# Mutating an antibody Fv against a PAAR repeat-containing protein

The target is a PAAR repeat-containing protein from the Burkholderia cepacia complex.

Target sequence (residues unprefixed): MKRPICVGDATTHGGVVKTASSTFDLDGRKVALLHDVVSCPEHGDNPIMECGEGYSEGGRKWVVHRCRTRCGSQVIASSTGMKIA

Starting Fv (heavy chain H:, light chain L:, each numbered sequentially): VH: EVQLVESGGALVQPGRSLRLSCAASGFTFSYGDMHWVRQAPGKGLEWVSGISYSGIYIGYADSVKGRFTISRDNAKNSLYLQVNSLRAEDTALYYCVKEDYEDDDDDDYDIILDYWGQGTLVTVSS VL: DIVMTQFPLSLPVTPGEPASISCRSSQSLLDGLGENLLDWYLQKPGQSPQLLIYLASNRASGVPDRFSGSGSGTDFTLKISRVEAEDVGVYYCMQSRRVRTFGQGTRLEIK

All structures and outcomes here are computed, and none has been confirmed by experiment.

## Round 1: H:Ser52His

If H:Ser52His is the only change to the starting design, our first parent, does binding stay the same?

Prediction: No, it falls sharply. H:Ser52 hydrogen-bonds to the target's Glu50, and with histidine the Fv cannot be placed reliably. The ring is probably too bulky for this spot.

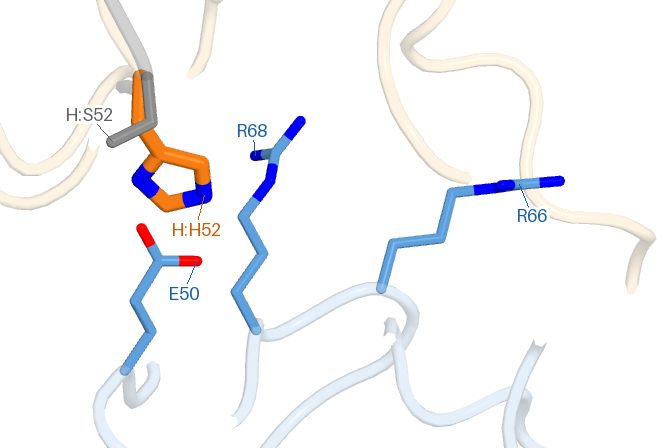
H:Ser52His overlaid on the parent's pose near Glu50, Arg66 and Arg68, with the old side chain gray, the new one orange and target residues blue. In every panel, a dashed line is a polar contact in that particular model; the description keeps to bonds found in a majority of the models.

## Round 2: H:Asp105Tyr

Is binding preserved, improved or reduced after H:Asp105Tyr?

Prediction: Roughly preserved. The aspartate only grazes Lys83, whereas tyrosine rests against Arg3 and Lys83. The added packing brings no clear benefit, so the parent stays.

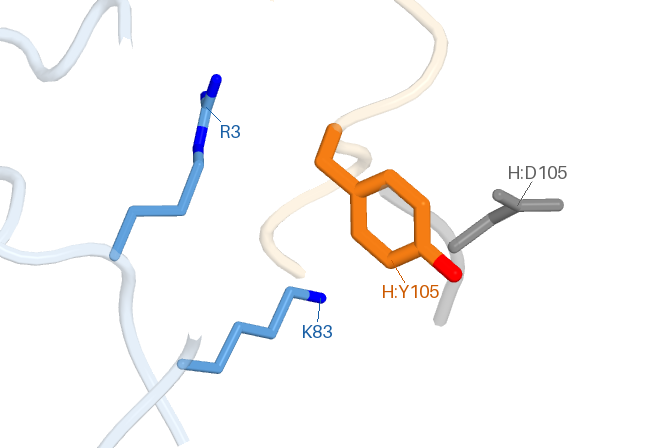
H:Asp105Tyr beside Arg3 and Lys83, with the parent overlaid on the new pose.

## Round 3: H:Ile112Ala

Which tag fits H:Ile112Ala: better, worse or tie?

Prediction: Better, and it becomes the parent. Neither side chain at this CDR-H3 position holds a target contact. Elsewhere, H:Tyr31 trades a hydrogen bond to Ala85 for one to Lys2, and some CDR-H3 packing is lost. These shifts do not explain the gain.

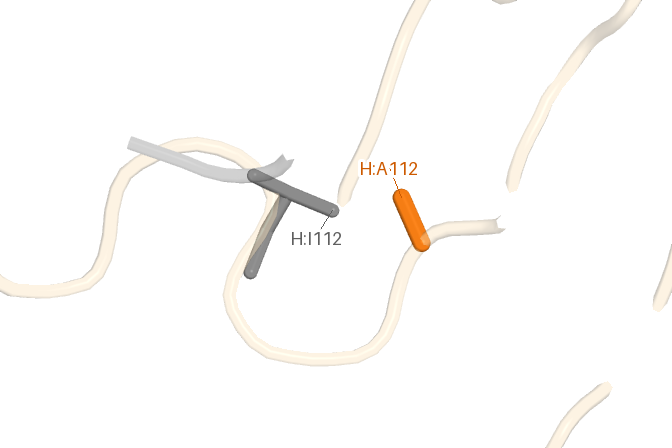
H:Ile112Ala, with no target residue near enough to draw.

## Round 4: H:Tyr57Lys

With H:Tyr57Lys as the only difference from the parent, is binding unchanged?

Prediction: No, it drops steeply. In CDR-H2, H:Tyr57 lies against Met49, Glu50 and Arg68 and hydrogen-bonds to the Thr69 backbone. Lysine yields no dependable complex, plausibly because it removes the broad ring and brings positive charge near Arg68.

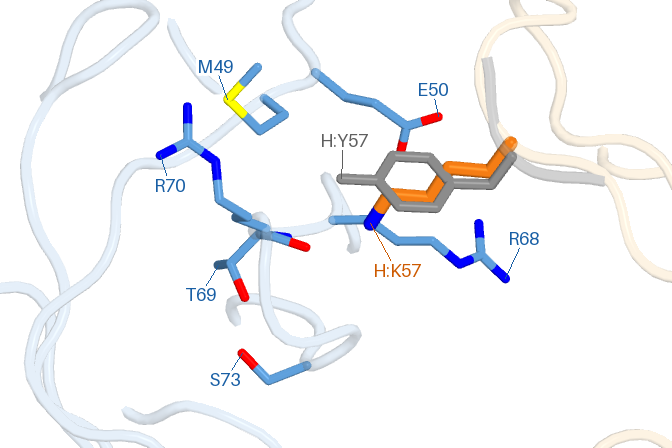
H:Tyr57Lys on the parent's pose, near Met49, Glu50, Arg68 and Thr69.

## Round 5: H:Asp110Ser, H:Ile111Glu, L:Arg98Tyr

Do H:Asp110Ser, H:Ile111Glu and L:Arg98Tyr together preserve, improve or reduce binding?

Prediction: They improve it, and all three join the parent. H:Asp110 gives up a salt bridge to Arg66 and a hydrogen bond to His65, while serine bonds to Arg66 through its own backbone. H:Glu111 replaces isoleucine's packing against Arg66 with a hydrogen bond to Gln74. In CDR-L3, neither L:Arg98 nor L:Tyr98 steadily touches the target. The new polar contacts may suit this surface better, but no single mutation can take the credit.

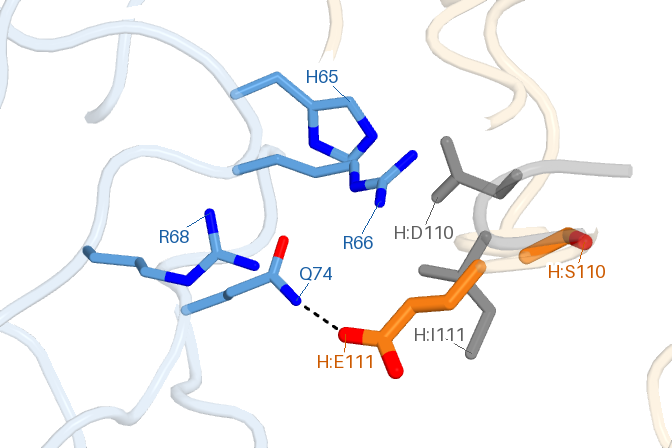
H:Asp110Ser and H:Ile111Glu with His65, Arg66, Arg68 and Gln74.

## Round 6: H:Asp33Leu

Is H:Asp33Leu better than the parent, worse or tied?

Prediction: Far worse. The salt bridge from this CDR-H1 aspartate to Arg68 disappears, and leucine merely brushes Arg66. H:Tyr31 and H:Asp103 also lose contacts with Lys2. H:Glu111 pairs with Arg68 instead without rescuing the design, suggesting that the placement of the acid matters.

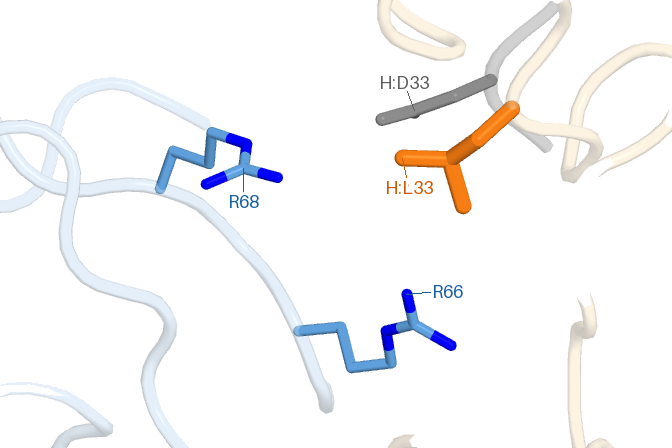
H:Asp33Leu beside Arg66 and Arg68.

## Round 7: H:Ser54Tyr, H:Tyr57Lys, H:Asp105Gln

Does binding hold steady with H:Ser54Tyr, H:Tyr57Lys and H:Asp105Gln?

Prediction: No, it weakens greatly, and the bound arrangement is uncertain. In the parent, H:Ser54 hydrogen-bonds to Glu50, H:Tyr57 covers the adjoining patch, and H:Asp105 now forms salt bridges with Arg3 and Lys83. H:Tyr57Lys is damaging alone in round 4, so the other two cannot be judged.

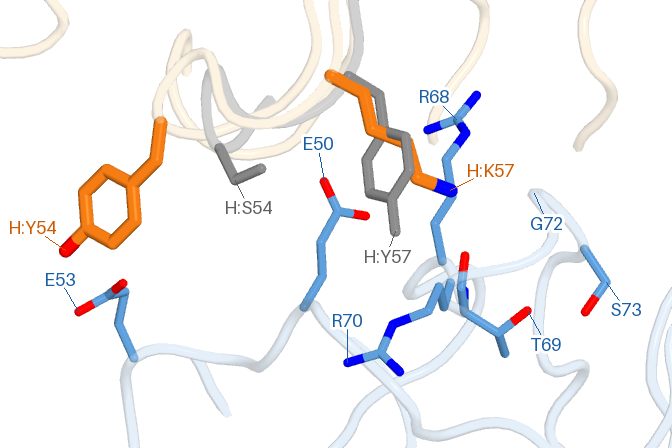
H:Tyr57Lys and H:Ser54Tyr on the parent's pose, near Glu50, Arg68 and Thr69.

## Round 8: H:Asp105Tyr, L:Asp31Arg, L:Gly32Tyr

Is binding preserved, improved or reduced following H:Asp105Tyr, L:Asp31Arg and L:Gly32Tyr?

Prediction: Reduced. H:Tyr105 swaps salt bridges for packing against Arg3, Thr80 and Lys83. In CDR-L1, L:Arg31 leans on Thr12, which the aspartate hardly reaches. L:Tyr32 meets Gly14 but loses glycine's backbone hydrogen bond to Thr12, and L:Leu33 lets go of Ala10, Thr11 and Thr12. Disturbing this loop is a likely cost, though not isolated here.

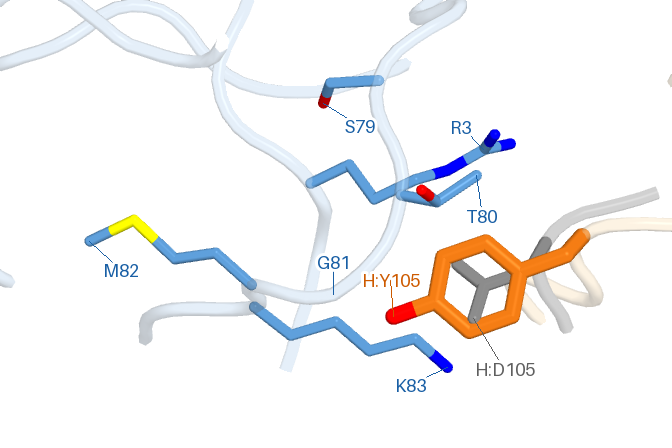
H:Asp105Tyr with Arg3, Thr80 and Lys83.

## Round 9: H:Tyr53Ile, H:Asp105Gly, L:Arg97Ser

Better, worse or tie: which describes H:Tyr53Ile with H:Asp105Gly and L:Arg97Ser?

Prediction: Far worse, with no trustworthy placement. The parent's H:Tyr53 sits against Glu50 and hydrogen-bonds to the Cys51 backbone, H:Asp105 pairs with Arg3 and Lys83, and L:Arg97 pairs with Glu42. Removing a ring and two complementary charges probably costs too much, though each share is unknown.

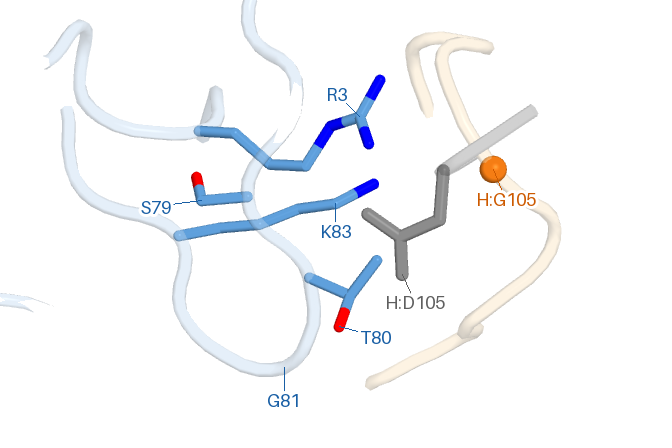
H:Asp105Gly near Arg3, Thr80 and Lys83.

## Round 10: H:Tyr53Phe, H:Ser54Arg, H:Tyr57Glu

If CDR-H2 takes H:Tyr53Phe, H:Ser54Arg and H:Tyr57Glu, does binding remain the same?

Prediction: No, it declines sharply, and no convincing complex emerges. Phenylalanine lacks a hydroxyl to offer Cys51, arginine is much longer than the serine bonded to Glu50, and glutamate has no ring to lay over Met49 and Arg68. Charges that look complementary to Glu50 and Arg68 apparently cannot replace that fit.

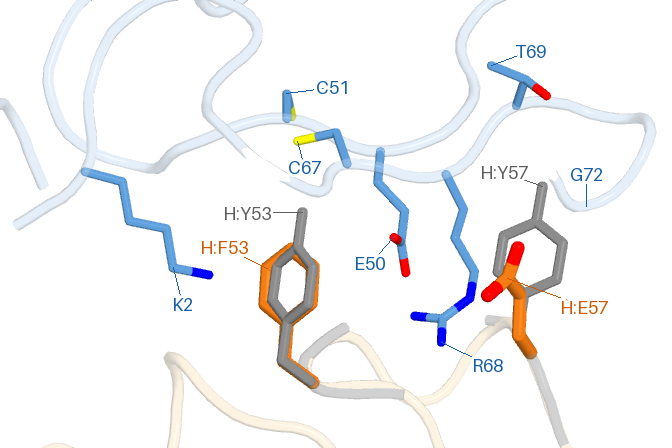
H:Tyr57Glu and H:Tyr53Phe on the parent's pose, near Glu50, Cys51 and Arg68.

## Round 11: H:Tyr53Glu

Does H:Tyr53Glu preserve, improve or reduce binding?

Prediction: It reduces it. Glutamate gains a salt bridge to Lys2 but forfeits tyrosine's contacts with Glu50 and Cys51, while H:Tyr31 loses its backbone bond to Lys2. The new charge pair seems worth less than what it displaces.

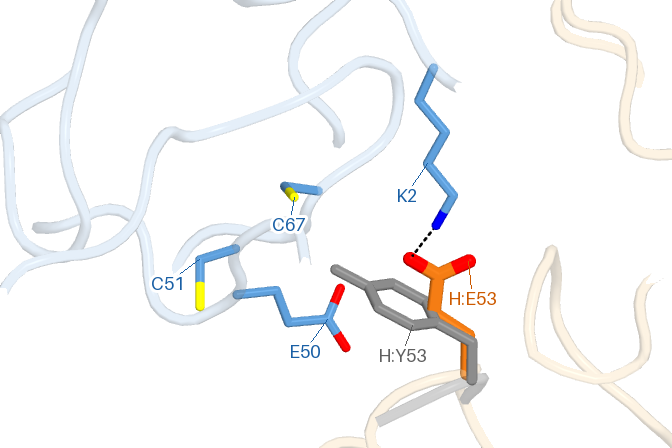
H:Tyr53Glu with Lys2, Glu50 and Cys51.

## Round 12: H:Ser52Leu

Which tag suits H:Ser52Leu: better, worse or tie?

Prediction: Far worse, and the Fv has no well-defined position. Leucine cannot make serine's hydrogen bond to Glu50 and, like histidine, probably crowds the site.

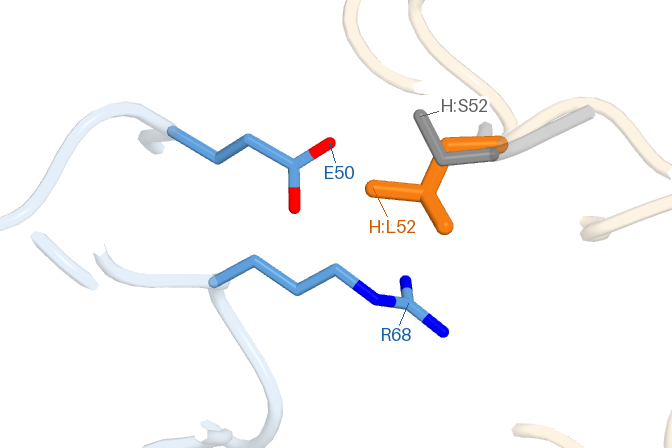
H:Ser52Leu on the parent's pose, beside Glu50 and Arg68.

## Round 13: H:Asp100Trp

If H:Asp100Trp is the sole change, does binding stay level?

Prediction: No, it decreases. The backbone hydrogen bond to Arg66 survives, but H:Asp103 loses contacts with Lys2 and Arg3 as H:Glu102 pairs with Arg3. The large ring may push CDR-H3 into a less favorable arrangement.

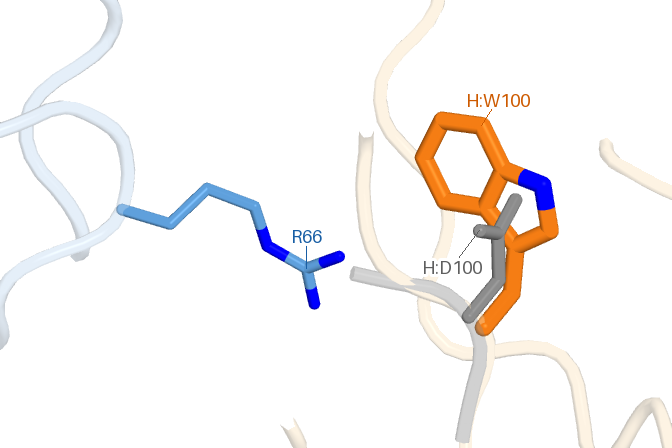
H:Asp100Trp beside Arg66.

## Round 14: H:Ser52Gly

Is binding preserved, improved or reduced by H:Ser52Gly?

Prediction: Reduced. Glycine loses the Glu50 hydrogen bond and makes no lasting contact. The penalty is milder than with histidine or leucine, suggesting that both serine's hydroxyl and its small size count.

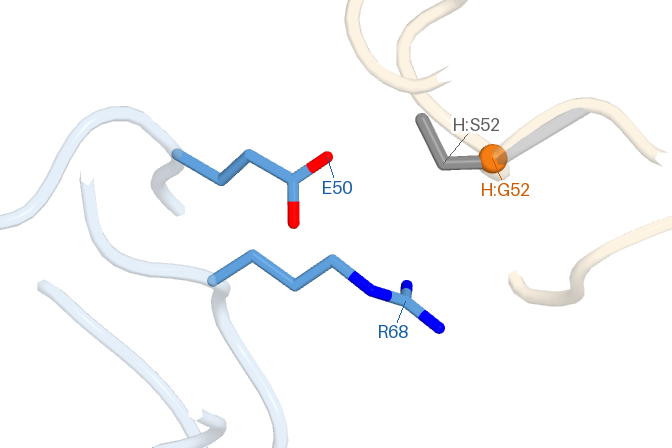
H:Ser52Gly near Glu50 and Arg68.

## Round 15: L:Gly32Ser

Does L:Gly32Ser rate as better, worse or a tie?

Prediction: Far worse. Serine hydrogen-bonds to the backbones of Thr12 and Gly14, replacing glycine's backbone-to-backbone bond with Thr12. However, L:Leu33 leaves Ala10 and Thr11, and L:Arg97 loses Glu42. As round 8 also hints, glycine may allow a loop shape that seats the neighboring leucine.

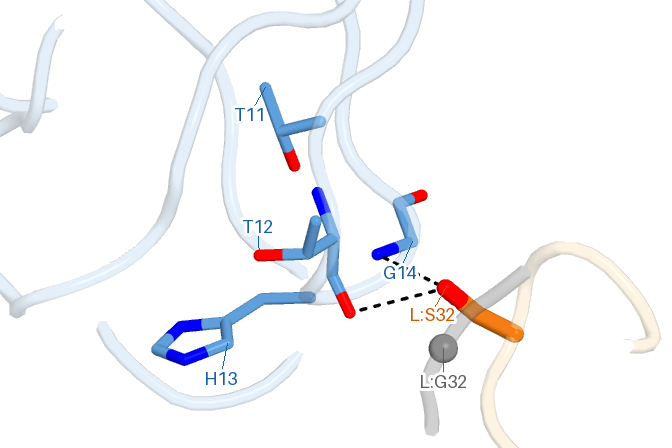
L:Gly32Ser with Thr11, Thr12, His13 and Gly14.

## Round 16: H:Tyr101Gln, H:Asp105Ser, L:Leu33His

Is binding unchanged with H:Tyr101Gln, H:Asp105Ser and L:Leu33His?

Prediction: No, it is much weaker. H:Tyr101 only skims Lys2 and Arg66, and glutamine holds no contact. H:Ser105 drops the salt bridges to Arg3 and Lys83, while L:His33 keeps Ile76 but loses Ala10, Thr11 and Thr12. The latter two losses look more costly, although neither is tested alone.

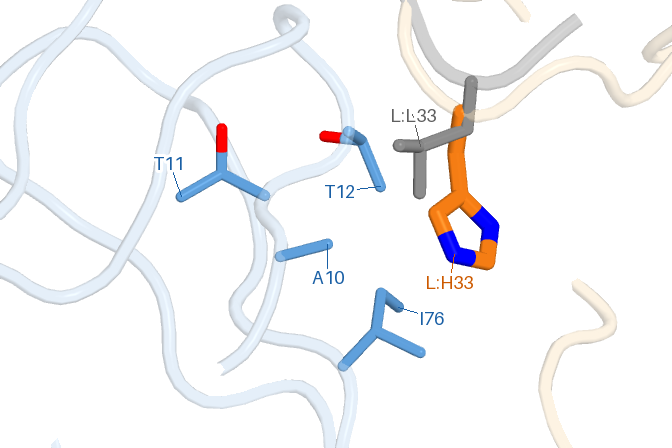
L:Leu33His with Ala10, Thr11, Thr12 and Ile76.

## The best design and what the target favors

The round 5 design is best overall, carrying H:Asp110Ser, H:Ile111Glu, H:Ile112Ala and L:Arg98Tyr. It is predicted to bind far better than the start, with moderate confidence in the modelled interface.

Final sequence: VH: EVQLVESGGALVQPGRSLRLSCAASGFTFSYGDMHWVRQAPGKGLEWVSGISYSGIYIGYADSVKGRFTISRDNAKNSLYLQVNSLRAEDTALYYCVKEDYEDDDDDDYSEALDYWGQGTLVTVSS VL: DIVMTQFPLSLPVTPGEPASISCRSSQSLLDGLGENLLDWYLQKPGQSPQLLIYLASNRASGVPDRFSGSGSGTDFTLKISRVEAEDVGVYYCMQSRYVRTFGQGTRLEIK

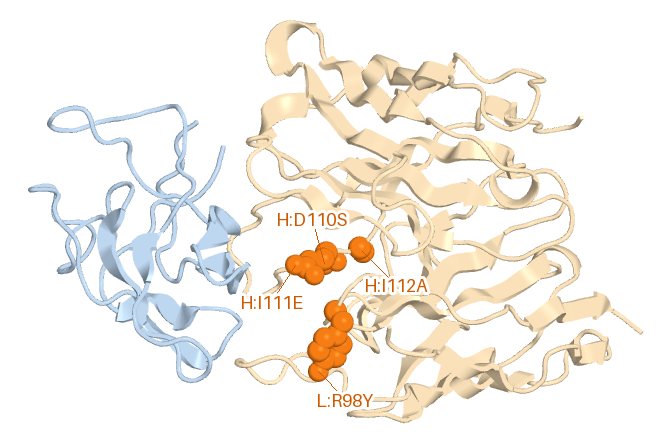
The final complex, with the target pale blue, the binder pale orange and mutated side chains as orange spheres.

Around the target's Glu50, the predictions favor small hydroxyl side chains alongside aromatic rings. Single mutations support H:Ser52, H:Tyr53 and H:Tyr57, while the case for H:Ser54 rests mainly on its contacts.

They also favor acids facing the target's basic residues, most clearly H:Asp33 opposite Arg68. Modelled salt bridges suggest similar roles for H:Glu99 at Arg66, H:Asp103 at Arg3 and H:Asp105 at Arg3 and Lys83, although the starting design tolerates H:Asp105Tyr. Further along CDR-H3, small H:Ala112 is preferred to isoleucine, and H:Ser110 and H:Glu111 are favored as a set with L:Tyr98. On the light chain, the preferred arrangement keeps L:Gly32 against Thr12, hydrophobic L:Leu33 beside it and positive L:Arg97 opposite Glu42.

The predictions argue against adding bulk at H:Ser52 or H:Asp100, giving L:Gly32 a side chain, making H:Asp33 hydrophobic, or exchanging the CDR-H2 tyrosines for charged residues.